A tyrosine on a helix, with a methionine and a proline about one turn before it and a leucine one turn after, is the landmark of this binding site. It belongs to the target, a bacterial DUF2249 domain-containing protein, and the binder is a nanobody.

Target sequence: MTTSFAATVNATEYPPHLKHKVIFETFDGLKAGEAMLLVNDHDPMPLHYQFELERPGIYEWEYIEKGPEWFRIRIGRIDGSSANA

Starting nanobody: QVQLVESGGGLVQPGGSLRLSCAASGFTIRDYWMYWVRQAPGKGPEWLSHMYSGEGSTKYTDSVKGRFTISRDNAKNTLYLQMNSLKPDDTAVYYCVAISDGKPGELYWGQGTQVTVSS

Modelled complex:
């Protein structure tokens, strides 16, 4: 039994200009202790950098599957406060 | 080969304005996510604003919204931050950051420009 996720986003289903919006809106909708699953066809290193710049200290990043074809990342919310700094 | 060079920082009184520039070389800024971040003494980097790759939509952190404006000039390959109504709390080193929207992931930081807001 795998741990359920509050949301799942497959980034390959979105055009490039919508990926950030969908992923961050999904993350911002998580409650503390919840997580989302991100699915992508390459290592989403740019997105990881964006989380560190835009949501420092309130997210967790854990690879569940790390290629070569598919990348699945658990992105967890670790507090209930909204912090944009 | 890749370079981000910030300029336009300096000493300014509270209520004043500055315009920061970030000249990019070695890549086309339209194709990258472009960020302004700042770092005050003893603090970690603070995200201020970014501009989406391609279309150029903008976002701002609440503390600068209405006072700061991010823009770019794709022909000059240069990113800007217009800063109005400056406060002492805006004192920091300001960095331009570029994040690729492709494979592999790329992250570039400029060397920073100092902004000091003081009477």
């Amino acid at each position: 039994m795998t741990t359920s996720f509050a949301a799942t986003v497959n980034a390959t289903e979105y055009p490039p200009h919508l990926k950030h919006k969908v992923i961050f809106e999904t993350f911002d909708g998580l409650k503390a202790g919840e997580a989302m699953l991100l699915v992508n066809d390459h290592d989403p290193m740019p997105l990881h950098y964006q989380f560190e710049l835009e949501r420092p200290g309130i997210y967790e990043w854990e690879y569940i599957e790390k290629g070569p074809e598919w990348f699945r990342i658990r992105i967890g919310r670790i507090d209930g406060s909204s912090a944009n700094a | 080969q890749v370079q981000l060079v910030e300029s336009g920082g300096g000493l300014v009184q509270p209520g004043g304005s500055l315009r920061l520039s970030c000249a990019a070389s070695g890549f086309t800024i339209r194709d990258y996510w472009m960020y302004w971040v700042r770092q005050a003494p003893g603090k970690g980097p603070e995200w201020l604003s970014h501009m989406y790759s391609g279309e150029g939509s903008t976002k701002y952190t609440d503390s600068v919204k209405g006072r700061f404006t991010i823009s770019r000039d794709n022909a000059k390959n240069t990113l800007y931050l217009q800063m109005n109504s400056l406060k002492p709390d805006d004192t920091a080193v300001y960095y331009c950051v570029a994040i690729s929207d492709g494979k592999p992931g790329e992250l570039y930081w400029g060397q920073g420009t100092q902004v000091t807001v003081s009477s």

All structures and binding outcomes described here come from computation and have yet to be tested at the bench. Residues are numbered sequentially along each chain, not by an antibody scheme.

The landmark is target Tyr49, in a helical stretch with Met45, Pro46, Gln50, Leu53 and Glu54. Another helical stretch supplies Pro16, His17, His20 and Lys21. The nanobody meets this surface with its loops, CDR1, CDR2 and CDR3, and with part of its framework. Each step mutates the template, meaning the best design so far, and mutations are carried forward only when the variant outperforms it.

Problem: How does Gly102Tyr, in the nanobody's CDR3, compare with the starting template?

Solution: It comes out far behind in the prediction. Gly102 only grazes target Pro46, and with tyrosine there the nanobody has no reliable placement. A bulky ring may crowd this spot or reshape the loop.

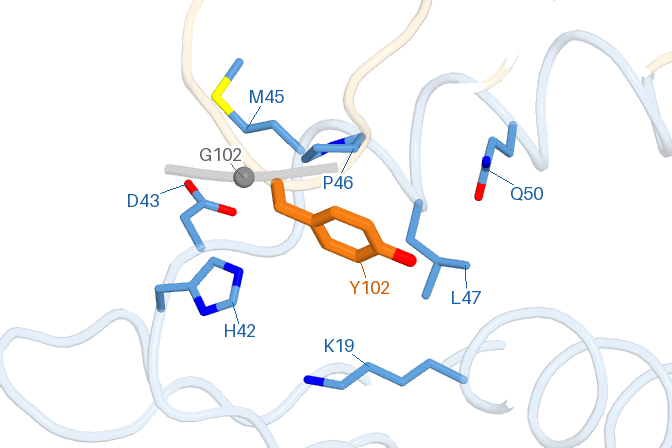
Gly102Tyr overlaid on the template's pose near target His42 and Pro46, with the old residue gray, the new one orange and the target's residues blue. Each close-up shows one of several predicted models, with close polar atoms joined by dashes; some don't hold up in repeat predictions, and the text doesn't count them.

Problem: What happens with Ile99Lys, also in CDR3?

Solution: The variant underperforms badly in silico. Ile99 rests against target Pro46, Tyr49 and Gln50, whereas the lysine version yields no trustworthy complex. A charge is probably hard to accommodate among these largely nonpolar contacts.

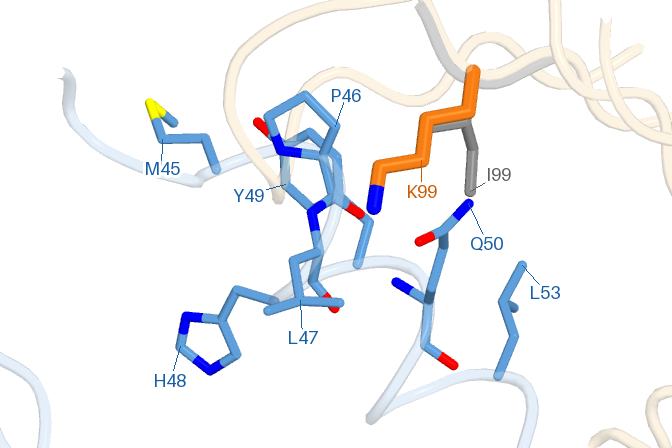
Ile99Lys on the template's pose, beside target Pro46, Tyr49 and Gln50.

Problem: How does Tyr52Asn in CDR2 fare together with Val97Met and Ser100Arg in CDR3?

Solution: The prediction puts the trio far behind. In the template, Tyr52 hydrogen-bonds to target His20, while Val97 and Ser100 just brush target Leu53 and Pro46, respectively. The variant cannot be placed with confidence. Losing the tyrosine is a plausible cause, but this step cannot separate the three mutations.

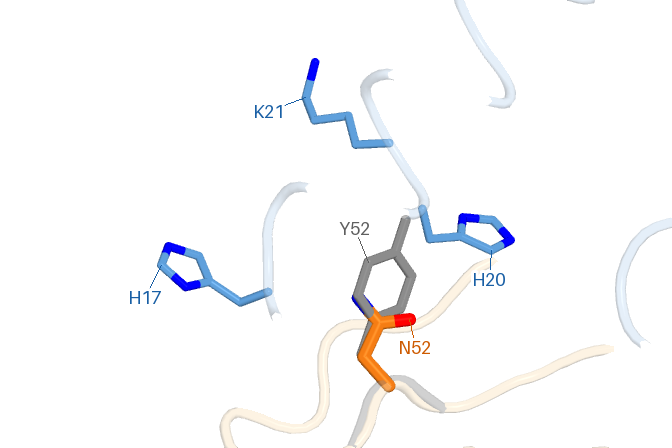
Tyr52Asn on the template's pose, with target His17, His20 and Lys21.

Problem: What does His50Ser in CDR2 do?

Solution: It underperforms in silico. The nanobody's His50 lightly touches target His20 and Glu54, and the smaller serine keeps no lasting contact. The histidine ring may fill useful space despite its faint contacts.

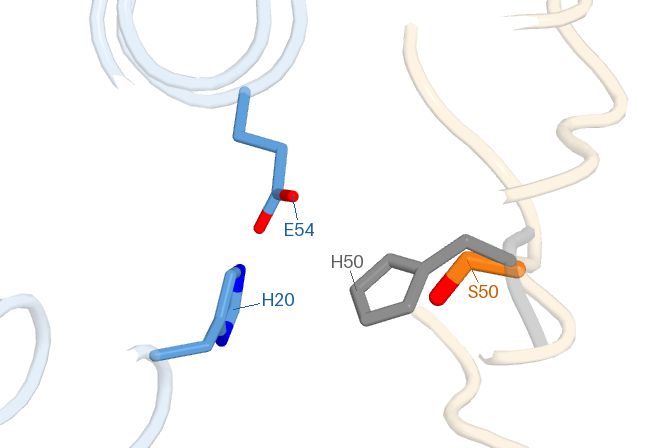
His50Ser beside target His20 and Glu54.

Problem: Where does Lys103Arg in CDR3 leave the design?

Solution: It finishes about level in the prediction, so the template keeps lysine. Both side chains lie against target His42. Arginine adds a hydrogen bond to it, and nanobody Tyr52 gains contact with target His17. These additions bring no clear advantage, suggesting that either long, positive side chain serves here.

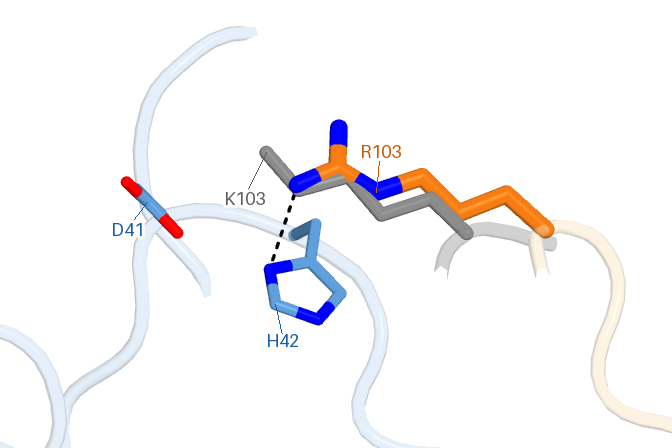
Lys103Arg with target Asp41 and His42.

Problem: What about Lys103Gly at the same position?

Solution: This variant falls far behind in the prediction. Glycine removes the side chain that lay against target His42, and no dependable binding mode emerges. Both the missing contact and a floppier loop could contribute.

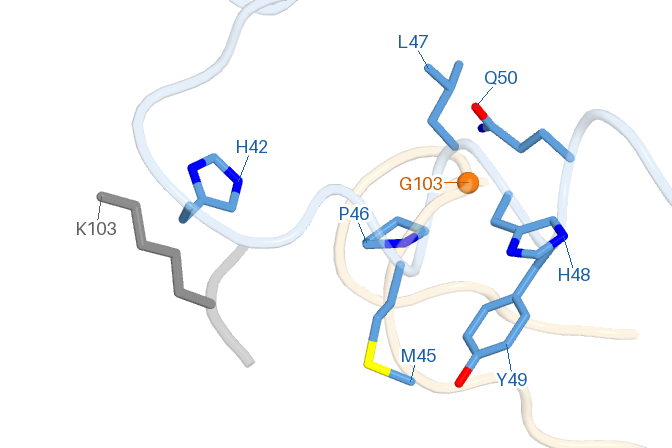
Lys103Gly on the template's pose, near target His42, Met45 and Pro46.

Problem: How does the design respond to Leu107Glu in CDR3?

Solution: It underperforms the template in silico. Leu107 leans on target Tyr49. Glutamate keeps that contact, hydrogen-bonds to the tyrosine and reaches target Met45, but the nanobody sits differently on the target. The new contacts may not repay the cost of bringing a charge onto a greasy surface.

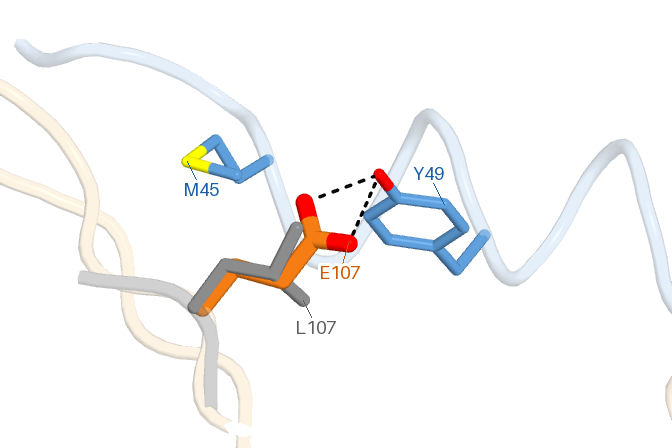
Leu107Glu with target Met45 and Tyr49, the old binder overlaid on the new pose.

Problem: And how does Leu107Asn fare?

Solution: It trails by a wide margin in the prediction. With the leucine against target Tyr49 replaced, the complex has no convincing arrangement. Since charged and neutral polar replacements both lose, the target's ring appears to prefer a hydrophobic partner here.

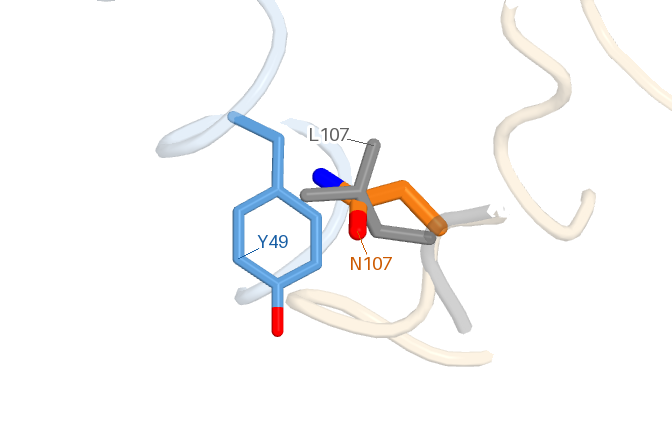
Leu107Asn on the template's pose, next to target Tyr49.

Problem: What is the effect of Trp33Met in CDR1?

Solution: The variant outperforms in silico and becomes the template. Methionine lies against target His20, as tryptophan did. Nanobody Tyr52 now also presses on His20, and nanobody Asp101 gains a hydrogen bond to target His42, although Ile99 loses touch with target Tyr49. A slimmer, flexible side chain may preserve the nonpolar contact while letting its neighbours settle closer.

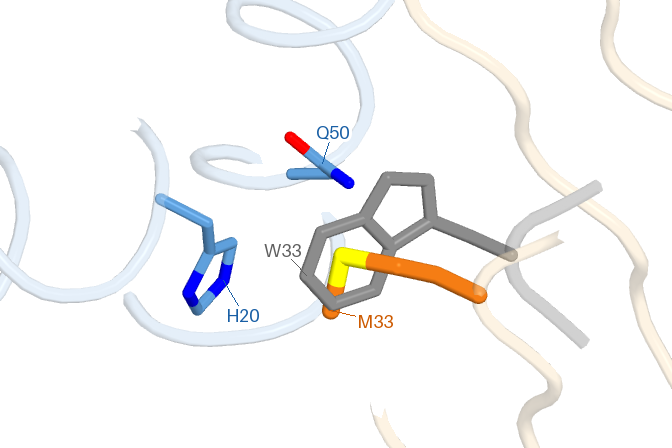
Trp33Met beside target His20 and Gln50.

Problem: With Met33 in place, what does Tyr52Pro in CDR2 do?

Solution: It comes out far behind in the prediction. Tyr52 offers target His20 both a hydrogen bond and a packing surface, and the proline variant has no reliable placement. Proline lacks the hydroxyl and aromatic ring, and it may also distort the loop.

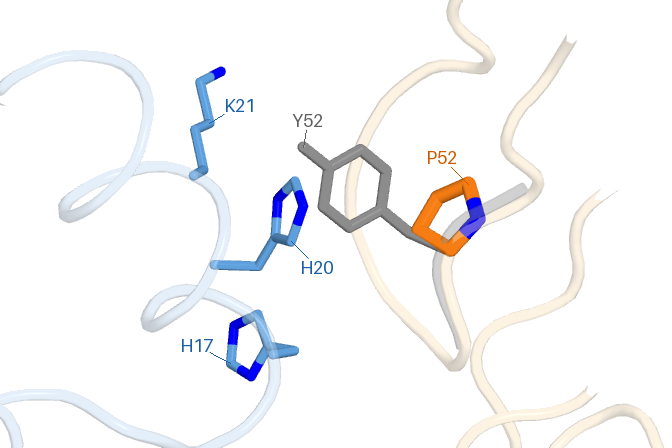
Tyr52Pro on the template's pose, with target His17, His20 and Lys21.

Problem: How does Met33Asn in CDR1 compare?

Solution: Asparagine underperforms heavily in silico. Where methionine nestles against target His20, the new variant gives no credible complex. Being smaller than tryptophan is evidently not enough, and the position seems to need reach and nonpolar surface.

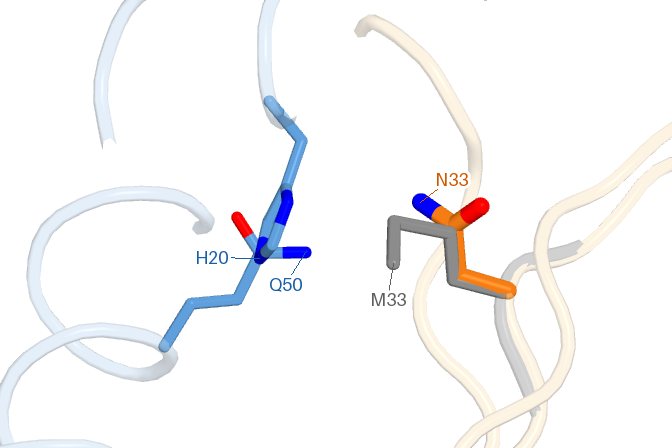
Met33Asn on the template's pose, near target His20 and Gln50.

Problem: What follows from Tyr35Phe in CDR1?

Solution: The design drops far behind in the prediction. Tyr35 hydrogen-bonds to target Gln50 and Glu54 while lying against Leu53 and Glu54. Phenylalanine lacks only the hydroxyl, yet the binding mode becomes uncertain, which points to those hydrogen bonds as an anchor.

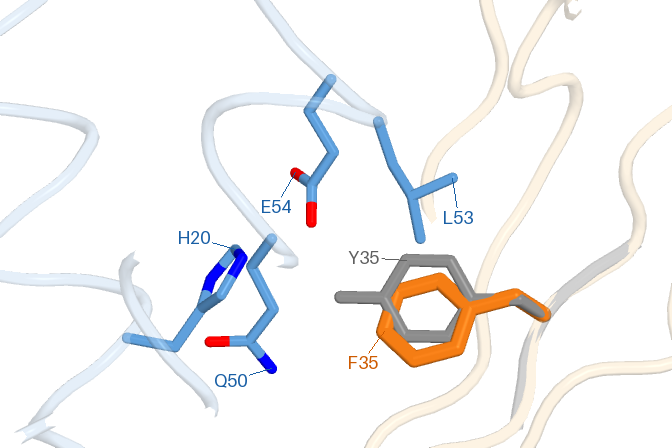
Tyr35Phe on the template's pose, among target Gln50, Leu53 and Glu54.

Problem: How does Ile99Leu in CDR3 turn out?

Solution: It underperforms by a large margin in silico. In this template Ile99 contacts target Gln50, and the leucine variant cannot be confidently positioned. The contacts do not explain so large an effect from an isomer, though isoleucine's branch near the backbone may matter for the fit.

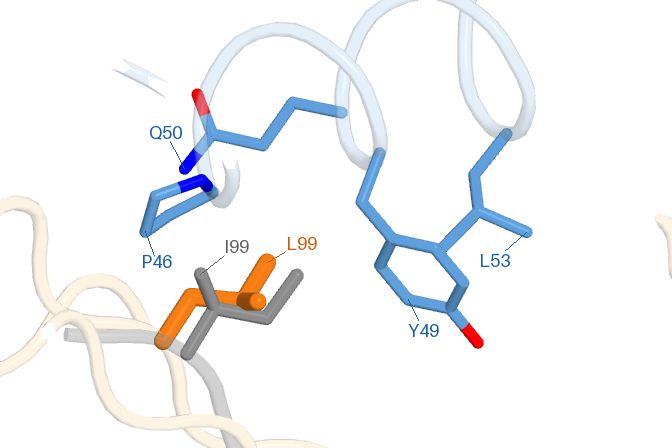
Ile99Leu with target Pro46, Tyr49, Gln50 and Leu53.

Problem: What happens with Tyr52Gln in CDR2?

Solution: The prediction leaves it far behind. Tyrosine's hydrogen bond and packing with target His20 give way to an uncertain complex. Glutamine can form hydrogen bonds too, so this result, alongside the proline and asparagine variants, suggests that the ring's shape and reach matter.

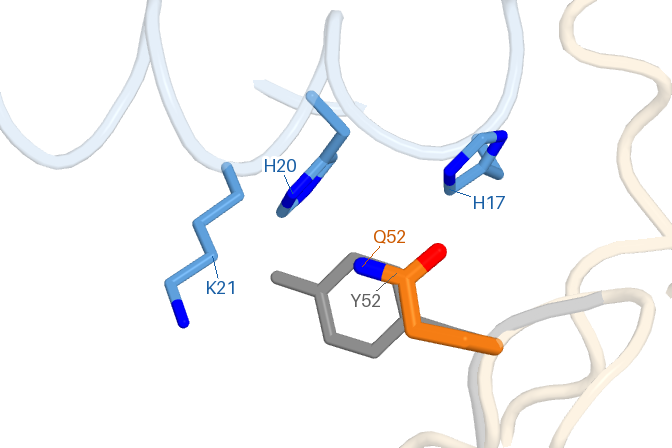
Tyr52Gln on the template's pose, beside target His17, His20 and Lys21.

Problem: Where does Lys103Tyr in CDR3 land?

Solution: It lands behind the template in the prediction. Lys103 here forms a salt bridge with target Asp41 as well as touching His42. Tyrosine retains the His42 contact but cannot make the salt bridge, and nanobody Asp101 loses its hydrogen bond to His42. Given the arginine and glycine results, length and positive charge both seem helpful.

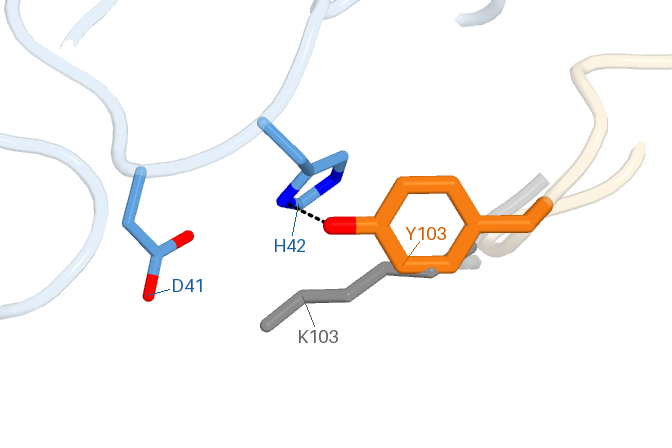
Lys103Tyr with target Asp41 and His42.

Problem: How do Gly102Glu, Pro104Ser and Glu106Trp fare together in CDR3?

Solution: They come out ahead in the prediction, and all three join the template. Glu106 only skimmed target Pro46, whereas Trp106 spreads over Met45, Pro46 and Tyr49. Position 102 trades a faint touch on target His42 for one on Pro46, and position 104 has no persistent contact before or after. Nanobody Ile99 regains target Tyr49, while Lys103 loses its salt bridge to target Asp41.

A broad aromatic ring on a nonpolar patch is an appealing explanation, but no variant isolates it. Glutamate's acceptance at 102 also shows that glycine is not essential there, at least in this combination.

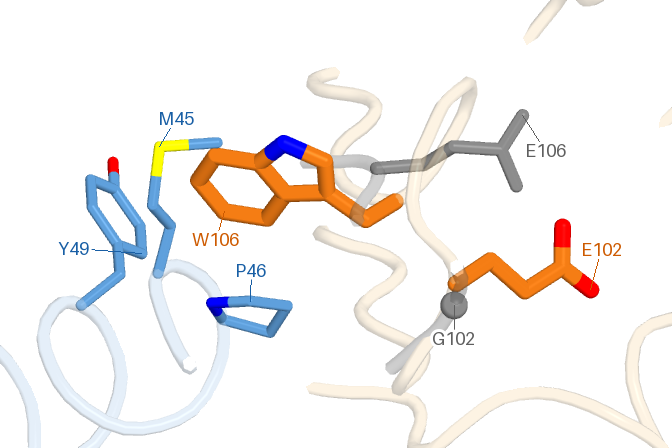
Glu106Trp and Gly102Glu with target Met45, Pro46 and Tyr49.

Problem: What does Gly54Leu in the nanobody's CDR2 do?

Solution: It outperforms the template in silico and is kept. Glycine made no lasting contact, but leucine reaches target His17. Nanobody Glu102 also settles against target Pro16, while Trp106 gives up target Met45. The gain plausibly comes from laying a hydrophobic side chain against the histidine ring.

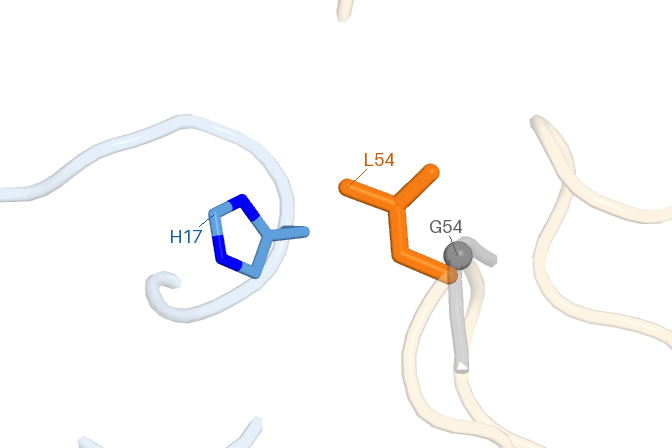
Gly54Leu beside target His17.

That variant is the best design overall, carrying Trp33Met, Gly54Leu, Gly102Glu, Pro104Ser and Glu106Trp. It comes out far ahead of the starting nanobody in the prediction, and its interface is modelled with confidence.

Final nanobody: QVQLVESGGGLVQPGGSLRLSCAASGFTIRDYMMYWVRQAPGKGPEWLSHMYSLEGSTKYTDSVKGRFTISRDNAKNTLYLQMNSLKPDDTAVYYCVAISDEKSGWLYWGQGTQVTVSS

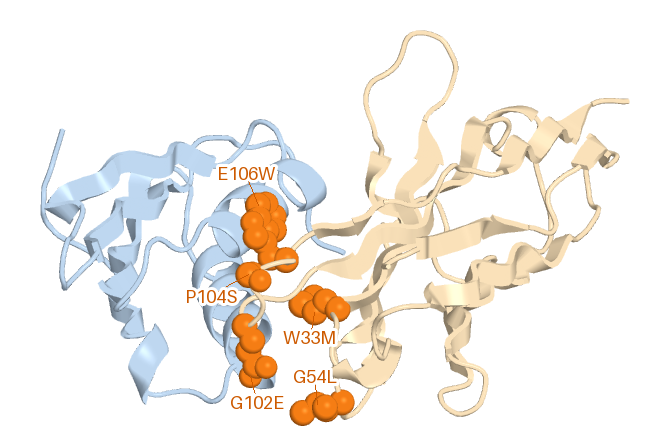
The whole final complex, with the target pale blue, the nanobody pale orange and the side chains that differ from the start as orange spheres.

Around target His17 and His20, the predictions favor nonpolar and aromatic partners: a flexible methionine at binder position 33, a tyrosine at 52 that both packs and hydrogen-bonds, and a leucine at 54. Histidine is preferred to serine at 50. Binder Glu55 and Ser57 meet target Lys21 with a salt bridge and a hydrogen bond, respectively, though neither is tested by mutation.

Along the target's Tyr49 helix, they favor a tyrosine at binder position 35 to bond with target Gln50 and Glu54, isoleucine at 99 and leucine at 107. Trp106 covers target Pro46 and Tyr49, and is supported only in company with Glu102 and Ser104. In the framework, also untested, Val37 and Trp47 cover target Leu53, and Trp109 hydrogen-bonds to target Tyr49. Lysine or arginine is preferred at 103 in the templates where it is varied, although it is not among the final contacts.

The predictions disfavor polar replacements at binder positions 33, 99 and 107, removal of the hydroxyl at 35 or the aromatic ring at 52, tyrosine at 102, and glycine or tyrosine at 103. They favor keeping the hydrogen-bonding tyrosines and surrounding them with nonpolar side chains of closely fitting shape.